# Edits to a nanobody directed at a PqqD family protein

The target was a PqqD family protein from Nostocales, and the sequence used may represent a single domain. Its site combined an exposed strand, an adjoining loop and neighboring helices that carried both hydrophobic and acidic side chains.

Target sequence: MNQVTSILNQKLSIPENVLAQELNGEIVILNMDSETYYSLNSVGSRIWQLLANSENVETAMQQLLQIYLVDETALLRDVTEFVKELSKEELLISYDSQELEEESLL

Starting nanobody (VHH): EVQLVESGGGLVQTGDSLRLSCAASGSDSLLARAAWFRQAPGKQRELVARVLGEFGAQYADFAKVRFTISRDTAKQTVYLQMSSLRPEDTAVYYCAVTVGSQTYWGQGTQVTVSS

Structure prediction before any mutation:
């Protein structure tokens, strides 16, 4: 519950070492550092790109709810788990994590 | 209490296709974190493919073109479709499923690819 709220405020981006190629609405991904291959289906591809191009996860969630007529609680659970999996695989990185590493020297 | 039973292995020829199945029982949870591993004689167990929730999959380099992981949640079954099989694909193939923090393994199914 608290972890879900923390995720909603995160701003995410796709690392430079990640290559993606779109094919028929799906994405094939190579993480160049780990040399690991991934595929995302059409829904997963849209979620990944919205997460990377939105102000934060909450904004991406609101756009997904307009695209898909699904239960908000179920979508939030599924997206939250997907963000965790993508982060473990280094297919997304968080600006909040970058901010924390710099520490509050200012 | 989750039990996994692999099936679909056997002896095939180079270039053949084969579909492995892994039936899960003892739990009503979904196969959200299912994976296939393999172990050839004298080698360490290695990842073949792993689902990424409802939205994608991860593949080892040798599997990225030739193998596809999929699942049928109504049947509580995960599949590995293998095509263009080669002798180096000879191994025992294991299904793994994570439910919560616990990972369960099947007994394995032998795949033997003759030249």
């Amino acid at each position: 519950m608290n972890q879900v709220t923390s995720i909603l405020n995160q701003k995410l981006s796709i690392p430079e070492n990640v290559l993606a190629q779109e094919l028929n609405g799906e994405i094939v991904i190579l993480n160049m550092d780990s040399e690991t291959y991934y595929s995302l289906n059409s829904v997963g591809s849209r979620i990944w790109q919205l997460l990377a191009n939105s102000e934060n996860v909450e904004t991406a969630m609101q756009q997904l709810l307009q695209i898909y007529l699904v239960d908000e609680t179920a979508l939030l659970r599924d997206v939250t788990e997907f963000v965790k999996e993508l982060s473990k695989e280094e297919l997304l990185i968080s600006y909040d994590s970058q901010e924390l590493e710099e520490e509050s020297l200012l | 209490e989750v039990q996994l039973v692999e099936s679909g292995g056997g002896l095939v020829q180079t270039g053949d296709s084969l579909r492995l199945s892994c039936a899960a029982s003892g739990s009503d949870s979904l196969l959200a974190r299912a994976a296939w591993f393999r172990q050839a004689p004298g080698k360490q167990r290695e990842l073949v493919a792993r689902v990424l929730g409802e939205f994608g999959a991860q593949y080892a380099d040798f599997a990225k073109v030739r193998f596809t992981i999929s699942r049928d949640t109504a049947k509580q079954t995960v599949y590995l479709q293998m095509s263009s099989l080669r002798p180096e694909d000879t191994a025992v193939y294991y299904c793994a499923v994570t439910v919560g923090s616990q990972t369960y393994w099947g007994q394995g199914t032998q795949v033997t690819v003759s030249s």

All structures and binding outcomes described here were computed, and none was measured. Residues are numbered sequentially along each chain, without an antibody numbering scheme.

In the starting model, the binder's second complementarity-determining region (CDR2) lay along the target strand and loop, with binder Phe55, Ala57 and Tyr59 forming main-chain hydrogen bonds to target Asn41, Ser39 and Tyr37, respectively. Binder Arg33 formed a salt bridge with target Glu85, and binder Arg50 with target Glu85 and Glu89. Each variant was built from and compared with the parent sequence, meaning the best binder design up to that point.

## Leucine in place of Arg33, asparagine in place of Leu52

Leucine in place of Arg33, with asparagine in place of Leu52, underperformed in silico. Binder Arg33 had paired with target Glu85 while lying near the like-charged target Lys88, and binder Leu52 had rested against target Tyr38. The variant could not be placed reliably on the target. Loss of the charge, of the hydrophobic contact or of both may have been responsible.

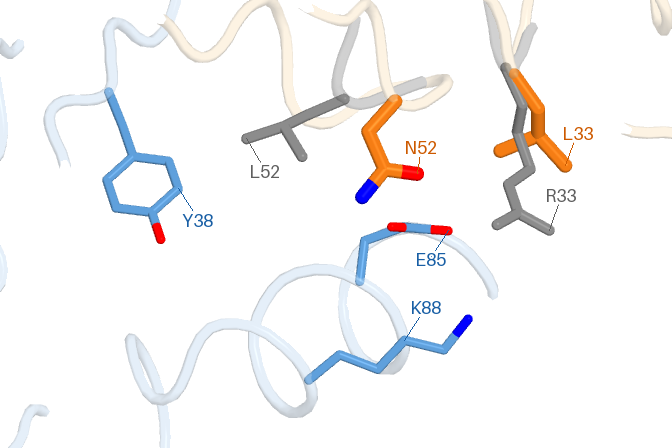
Leu33 and Asn52 (orange) are overlaid on the parent pose with the old side chains (gray) and target Tyr38, Glu85 and Lys88 (blue). Throughout, dashed lines are the polar contacts of just the one model drawn; the text counts only contacts that most of the models share.

## Isoleucine in place of Leu52 and Ala57

The variant with isoleucine in place of both Leu52 and Ala57 ranked lower. Its binding geometry was uncertain. Binder Ala57 had paired with the backbone of target Ser39, where a bulky branched residue might fit poorly, but this variant did not separate the two edits.

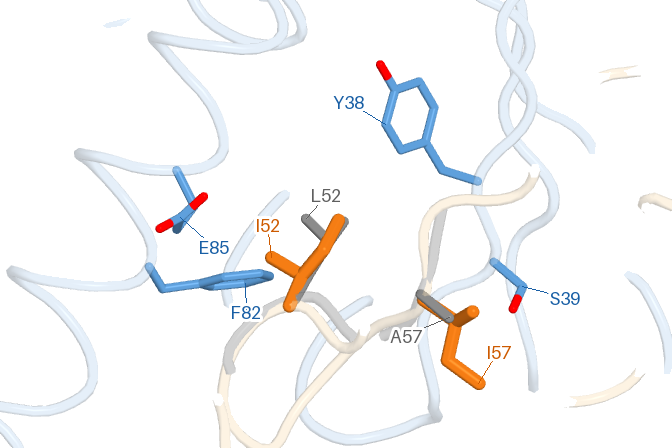
Ile52 and Ile57 are shown with target Tyr38, Ser39, Phe82 and Glu85.

## Isoleucine in place of Leu52, histidine in place of Tyr59

Combining isoleucine in place of Leu52 with histidine in place of Tyr59 was predicted to destabilize the complex. Binder Tyr59 had bonded to target Tyr37 through its backbone, as histidine could also do in principle. With no dependable model of the variant, the contacts did not explain the result.

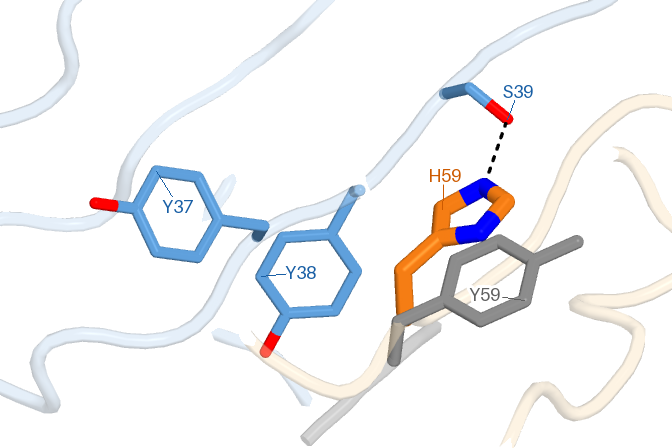
Histidine in place of Tyr59 is shown with target Tyr37, Tyr38 and Ser39.

## Threonine in place of Ala57

Threonine in place of Ala57 ranked below the parent sequence. No trustworthy pose emerged. Threonine branches at its beta carbon, right beside the backbone, and may have been harder to accommodate than alanine where the binder paired with target Ser39.

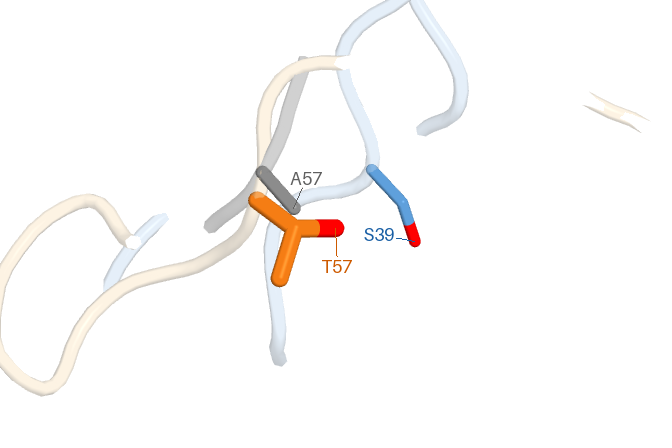
Threonine in place of Ala57 is shown with target Ser39.

## Isoleucine in place of Leu52

On its own, isoleucine in place of Leu52 underperformed in silico. The leucine had touched target Tyr38, whereas the isoleucine's contacts could not be assigned. Because the two residues share size and hydrophobicity, the result suggested a sensitivity to shape in this parent sequence.

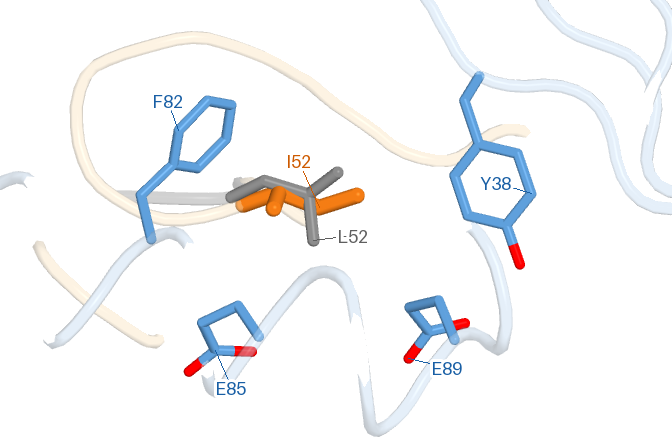
Isoleucine in place of Leu52 is shown with target Tyr38, Phe82, Glu85 and Glu89.

## Leucine in place of Phe55, phenylalanine in place of Tyr59

A lower ranking followed from leucine in place of Phe55 together with phenylalanine in place of Tyr59. The ring of binder Phe55 had nestled among target Val43, Gly44, Ile47, Asp78 and Phe82. Leucine might fill this largely hydrophobic pocket less fully, although the pose was unresolved and binder position 59 had also lost its hydroxyl.

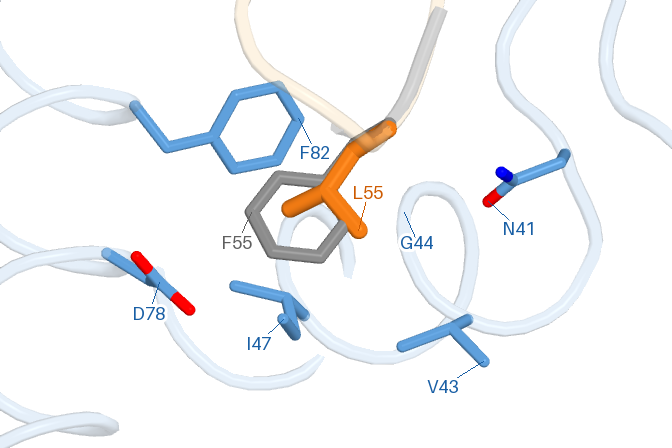
Leucine in place of Phe55 is shown with target Asn41, Val43, Gly44, Ile47, Asp78 and Phe82.

## Asparagine in place of Leu52

Asparagine in place of Leu52, now without a second edit, was predicted to destabilize the complex. The new contacts were undetermined, but a short polar amide was plausibly a poorer partner than leucine for the ring of target Tyr38.

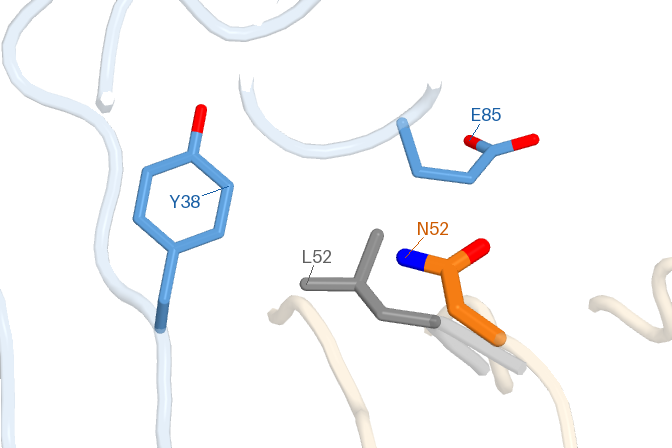
Asparagine in place of Leu52 is overlaid on the parent pose with target Tyr38 and Glu85.

## Tyrosine in place of Arg33 and Leu52

With tyrosine in place of both Arg33 and Leu52, the binder underperformed in silico. The edits removed a charge that had paired with target Glu85 and enlarged the residue that had met target Tyr38. Either could have mattered, and the modelled placement was too uncertain to distinguish them.

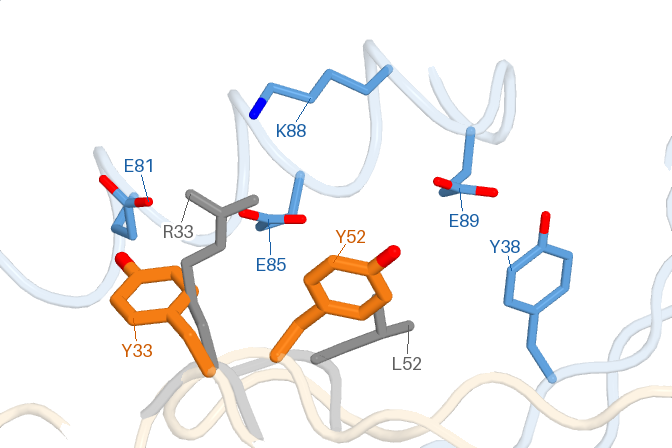
Tyr33 and Tyr52 are overlaid on the parent pose with target Tyr38, Glu81, Glu85, Lys88 and Glu89.

## Lysine in place of Arg33, leucine in place of Thr98

Lysine in place of Arg33, with leucine in place of Thr98, ranked about level with the parent sequence, which was retained. Binder Lys33, in CDR1, made no persistent contact, and binder position 98, in CDR3, had none before or after. The salt bridge from position 33 to target Glu85 therefore appeared dispensable.

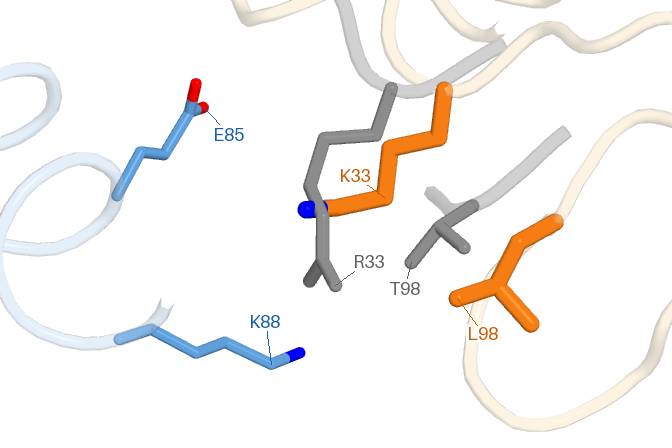
The edits to Lys33 and Leu98 are shown with target Glu85 and Lys88.

## Glutamate in place of Gln58, phenylalanine in place of Tyr59

The pairing of glutamate in place of Gln58 and phenylalanine in place of Tyr59 ranked lower. Binder Gln58 had lain against target Thr36 and Tyr38. An added negative charge may have suited this acidic site poorly, but no reliable structure supported that inference, and neither edit was tested alone.

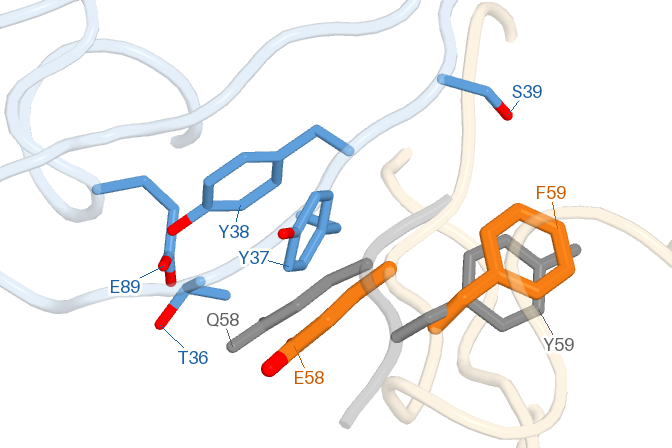
Glu58 and Phe59 are shown with target Thr36, Tyr37, Tyr38, Ser39 and Glu89.

## Isoleucine in place of Arg33, glutamine in place of Gly56

Isoleucine in place of Arg33 and glutamine in place of Gly56 were together predicted to destabilize the complex. Binder Gly56 had only grazed target Ser39, Leu40 and Asn41, and the variant had no well-defined pose. Burying a polar amide there may have been costly, though the loss of the arginine beside target Glu85 confounded that reading.

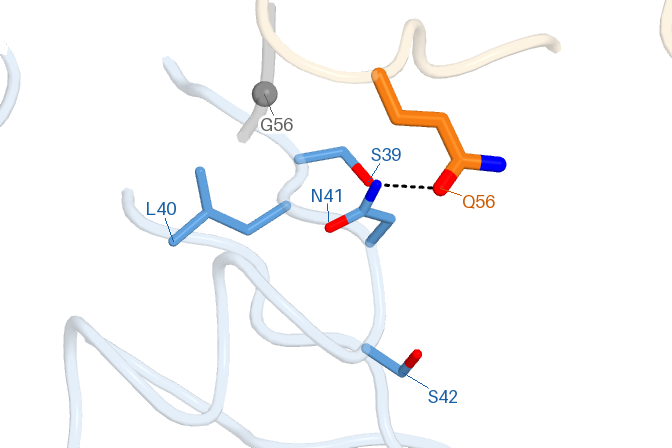
Glutamine in place of Gly56 is shown with target Ser39, Leu40, Asn41 and Ser42.

## Isoleucine in place of Leu52, valine in place of Tyr59

Isoleucine in place of Leu52, with valine in place of Tyr59, outperformed in silico, and this variant became the parent sequence. Binder Ile52 kept the contact with target Tyr38 and also reached target Glu85 and Glu89. Binder Val59 preserved the main-chain bond to target Tyr37 and added close contacts with both target tyrosines, Tyr37 and Tyr38. Elsewhere, binder Glu54 lost its backbone hydrogen bond to target Asn41.

Since Ile52 had ranked lower alone, the valine made the difference in that background, perhaps because its compact, strand-favoring side chain fitted well against the tyrosines. Whether it would have helped without Ile52 was not tested.

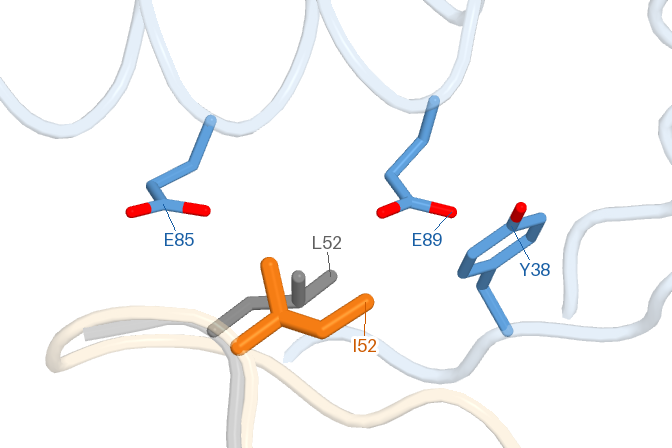
Isoleucine in place of Leu52 is shown with target Tyr38, Glu85 and Glu89.

## Threonine in place of Ala57, with Ile52 and Val59

In the new parent sequence, threonine in place of Ala57 ranked far lower. The alanine had maintained its backbone pairing with target Ser39, while the variant could not be positioned with confidence. The edits at binder positions 52 and 59 had apparently not relieved the preference for a small residue here.

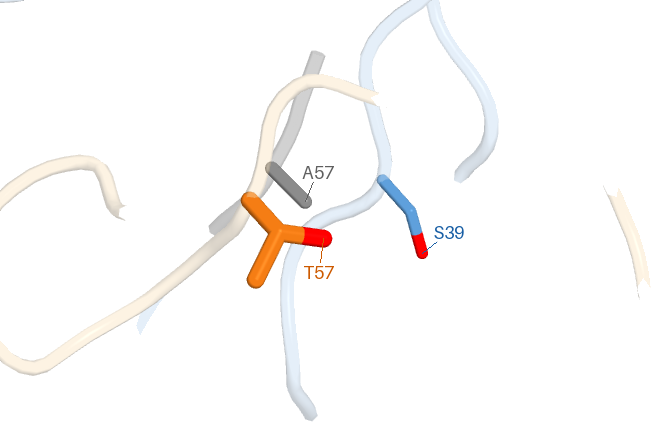
Threonine in place of Ala57 is shown with target Ser39.

## Methionine in place of Gly56

Methionine in place of Gly56 was predicted to stabilize the complex substantially and was carried forward with Ile52 and Val59. Where glycine had merely brushed target Ser39 and Leu40, methionine settled against target Tyr38, Leu40, Glu85 and Leu86. Its flexible, nonpolar side chain probably filled a hydrophobic space between strand and helix that glycine had left empty. Binder Glu54 regained its backbone bond to target Asn41, while binder Arg50 lost its salt bridge to target Glu89.

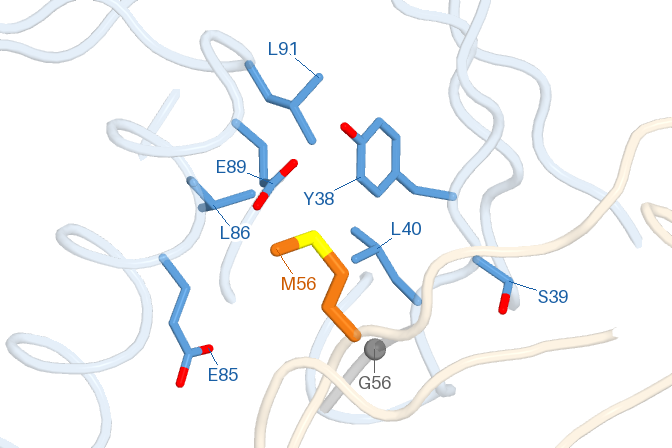
Methionine in place of Gly56 is shown with target Tyr38, Ser39, Leu40, Glu85, Leu86, Glu89 and Leu91.

## Glutamine in place of Phe55

Glutamine in place of Phe55 underperformed in silico. It kept the main-chain bond to target Asn41 and the contacts with target Val43, Gly44 and Phe82, and it added hydrogen bonds to Asn41 and the Gly44 backbone. However, it no longer reached target Ile47 or Asp78. The new polar bonds apparently did not compensate for removing an aromatic ring from the pocket.

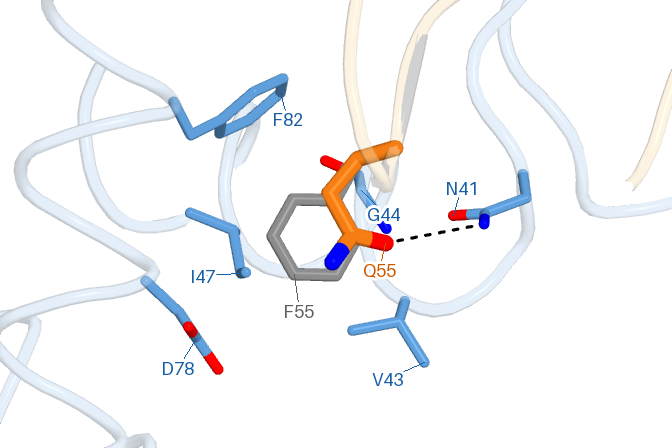
Glutamine in place of Phe55 is shown with target Asn41, Val43, Gly44, Ile47, Asp78 and Phe82.

## Proline in place of Glu54

Proline in place of Glu54 left the ranking essentially unchanged and was not adopted. The backbone hydrogen bond to target Asn41 persisted, and binder Met56 gained a contact with target Phe82. Binder position 54 thus seemed to contribute mainly through its backbone.

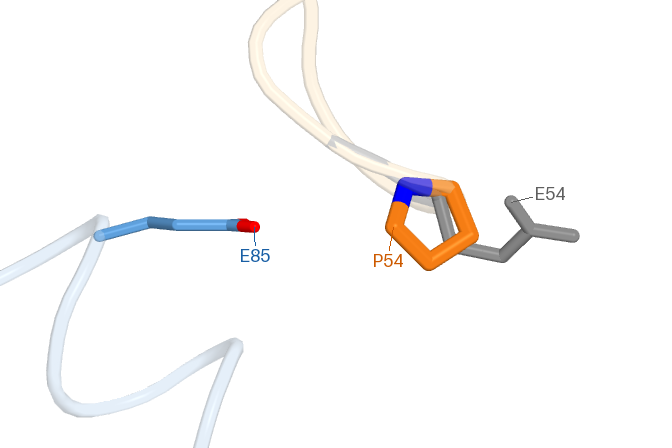
Proline in place of Glu54 is shown with target Glu85.

## Threonine in place of Ala57, with Ile52, Met56 and Val59

With Met56 present, threonine in place of Ala57 was predicted to destabilize the complex severely. Threonine retained the main-chain pairing with target Ser39 and added a hydrogen bond to that residue's backbone, and binder Arg50 recovered its salt bridge to target Glu89. However, binder Val59 lost its snug fit against target Tyr37 and Tyr38, as did binder Asp61 against Tyr37. The larger residue may have shifted the binder strand, gaining a local bond at the expense of packing farther along.

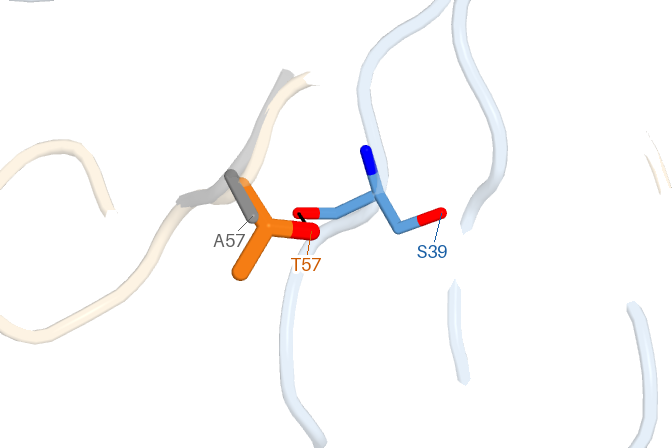
Threonine in place of Ala57 is shown with target Ser39.

## The final design and the target's preferences

The best design carried isoleucine in place of Leu52, methionine in place of Gly56 and valine in place of Tyr59. It ranked far higher than the starting nanobody, and its interface was predicted with confidence.

Final sequence: EVQLVESGGGLVQTGDSLRLSCAASGSDSLLARAAWFRQAPGKQRELVARVIGEFMAQVADFAKVRFTISRDTAKQTVYLQMSSLRPEDTAVYYCAVTVGSQTYWGQGTQVTVSS

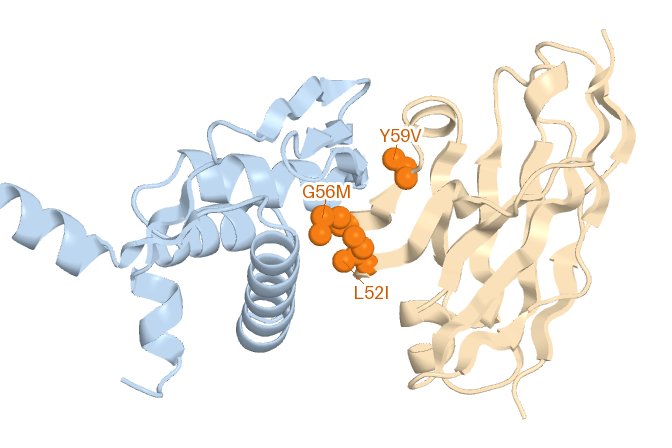
The whole final complex is shown with the target in pale blue, the binder in pale orange and the side chains that differ from the start as orange spheres.

The predictions favored an interface carried by CDR2, with binder positions 55, 57 and 59 pairing backbone to backbone with target Asn41, Ser39 and Tyr37, and framework Asp61 and Lys64 resting against that same tyrosine. On the binder, they preferred an aromatic ring at 55 for the pocket between helices, a long nonpolar side chain at 56 reaching target Leu40 and Leu86, and a small alanine at 57. Isoleucine at 52 and valine at 59 were favored as a pair around target Tyr38, which binder Gln58 also touched. Salt bridges seemed less important, as neither binder Arg33 nor Arg50 featured among the final contacts.

The predictions argued against polar amides at binder positions 52 and 55, against Ile52 without Val59, and most consistently against threonine at 57. At this site, they did not favor extra hydrogen bonds that came at the cost of hydrophobic packing.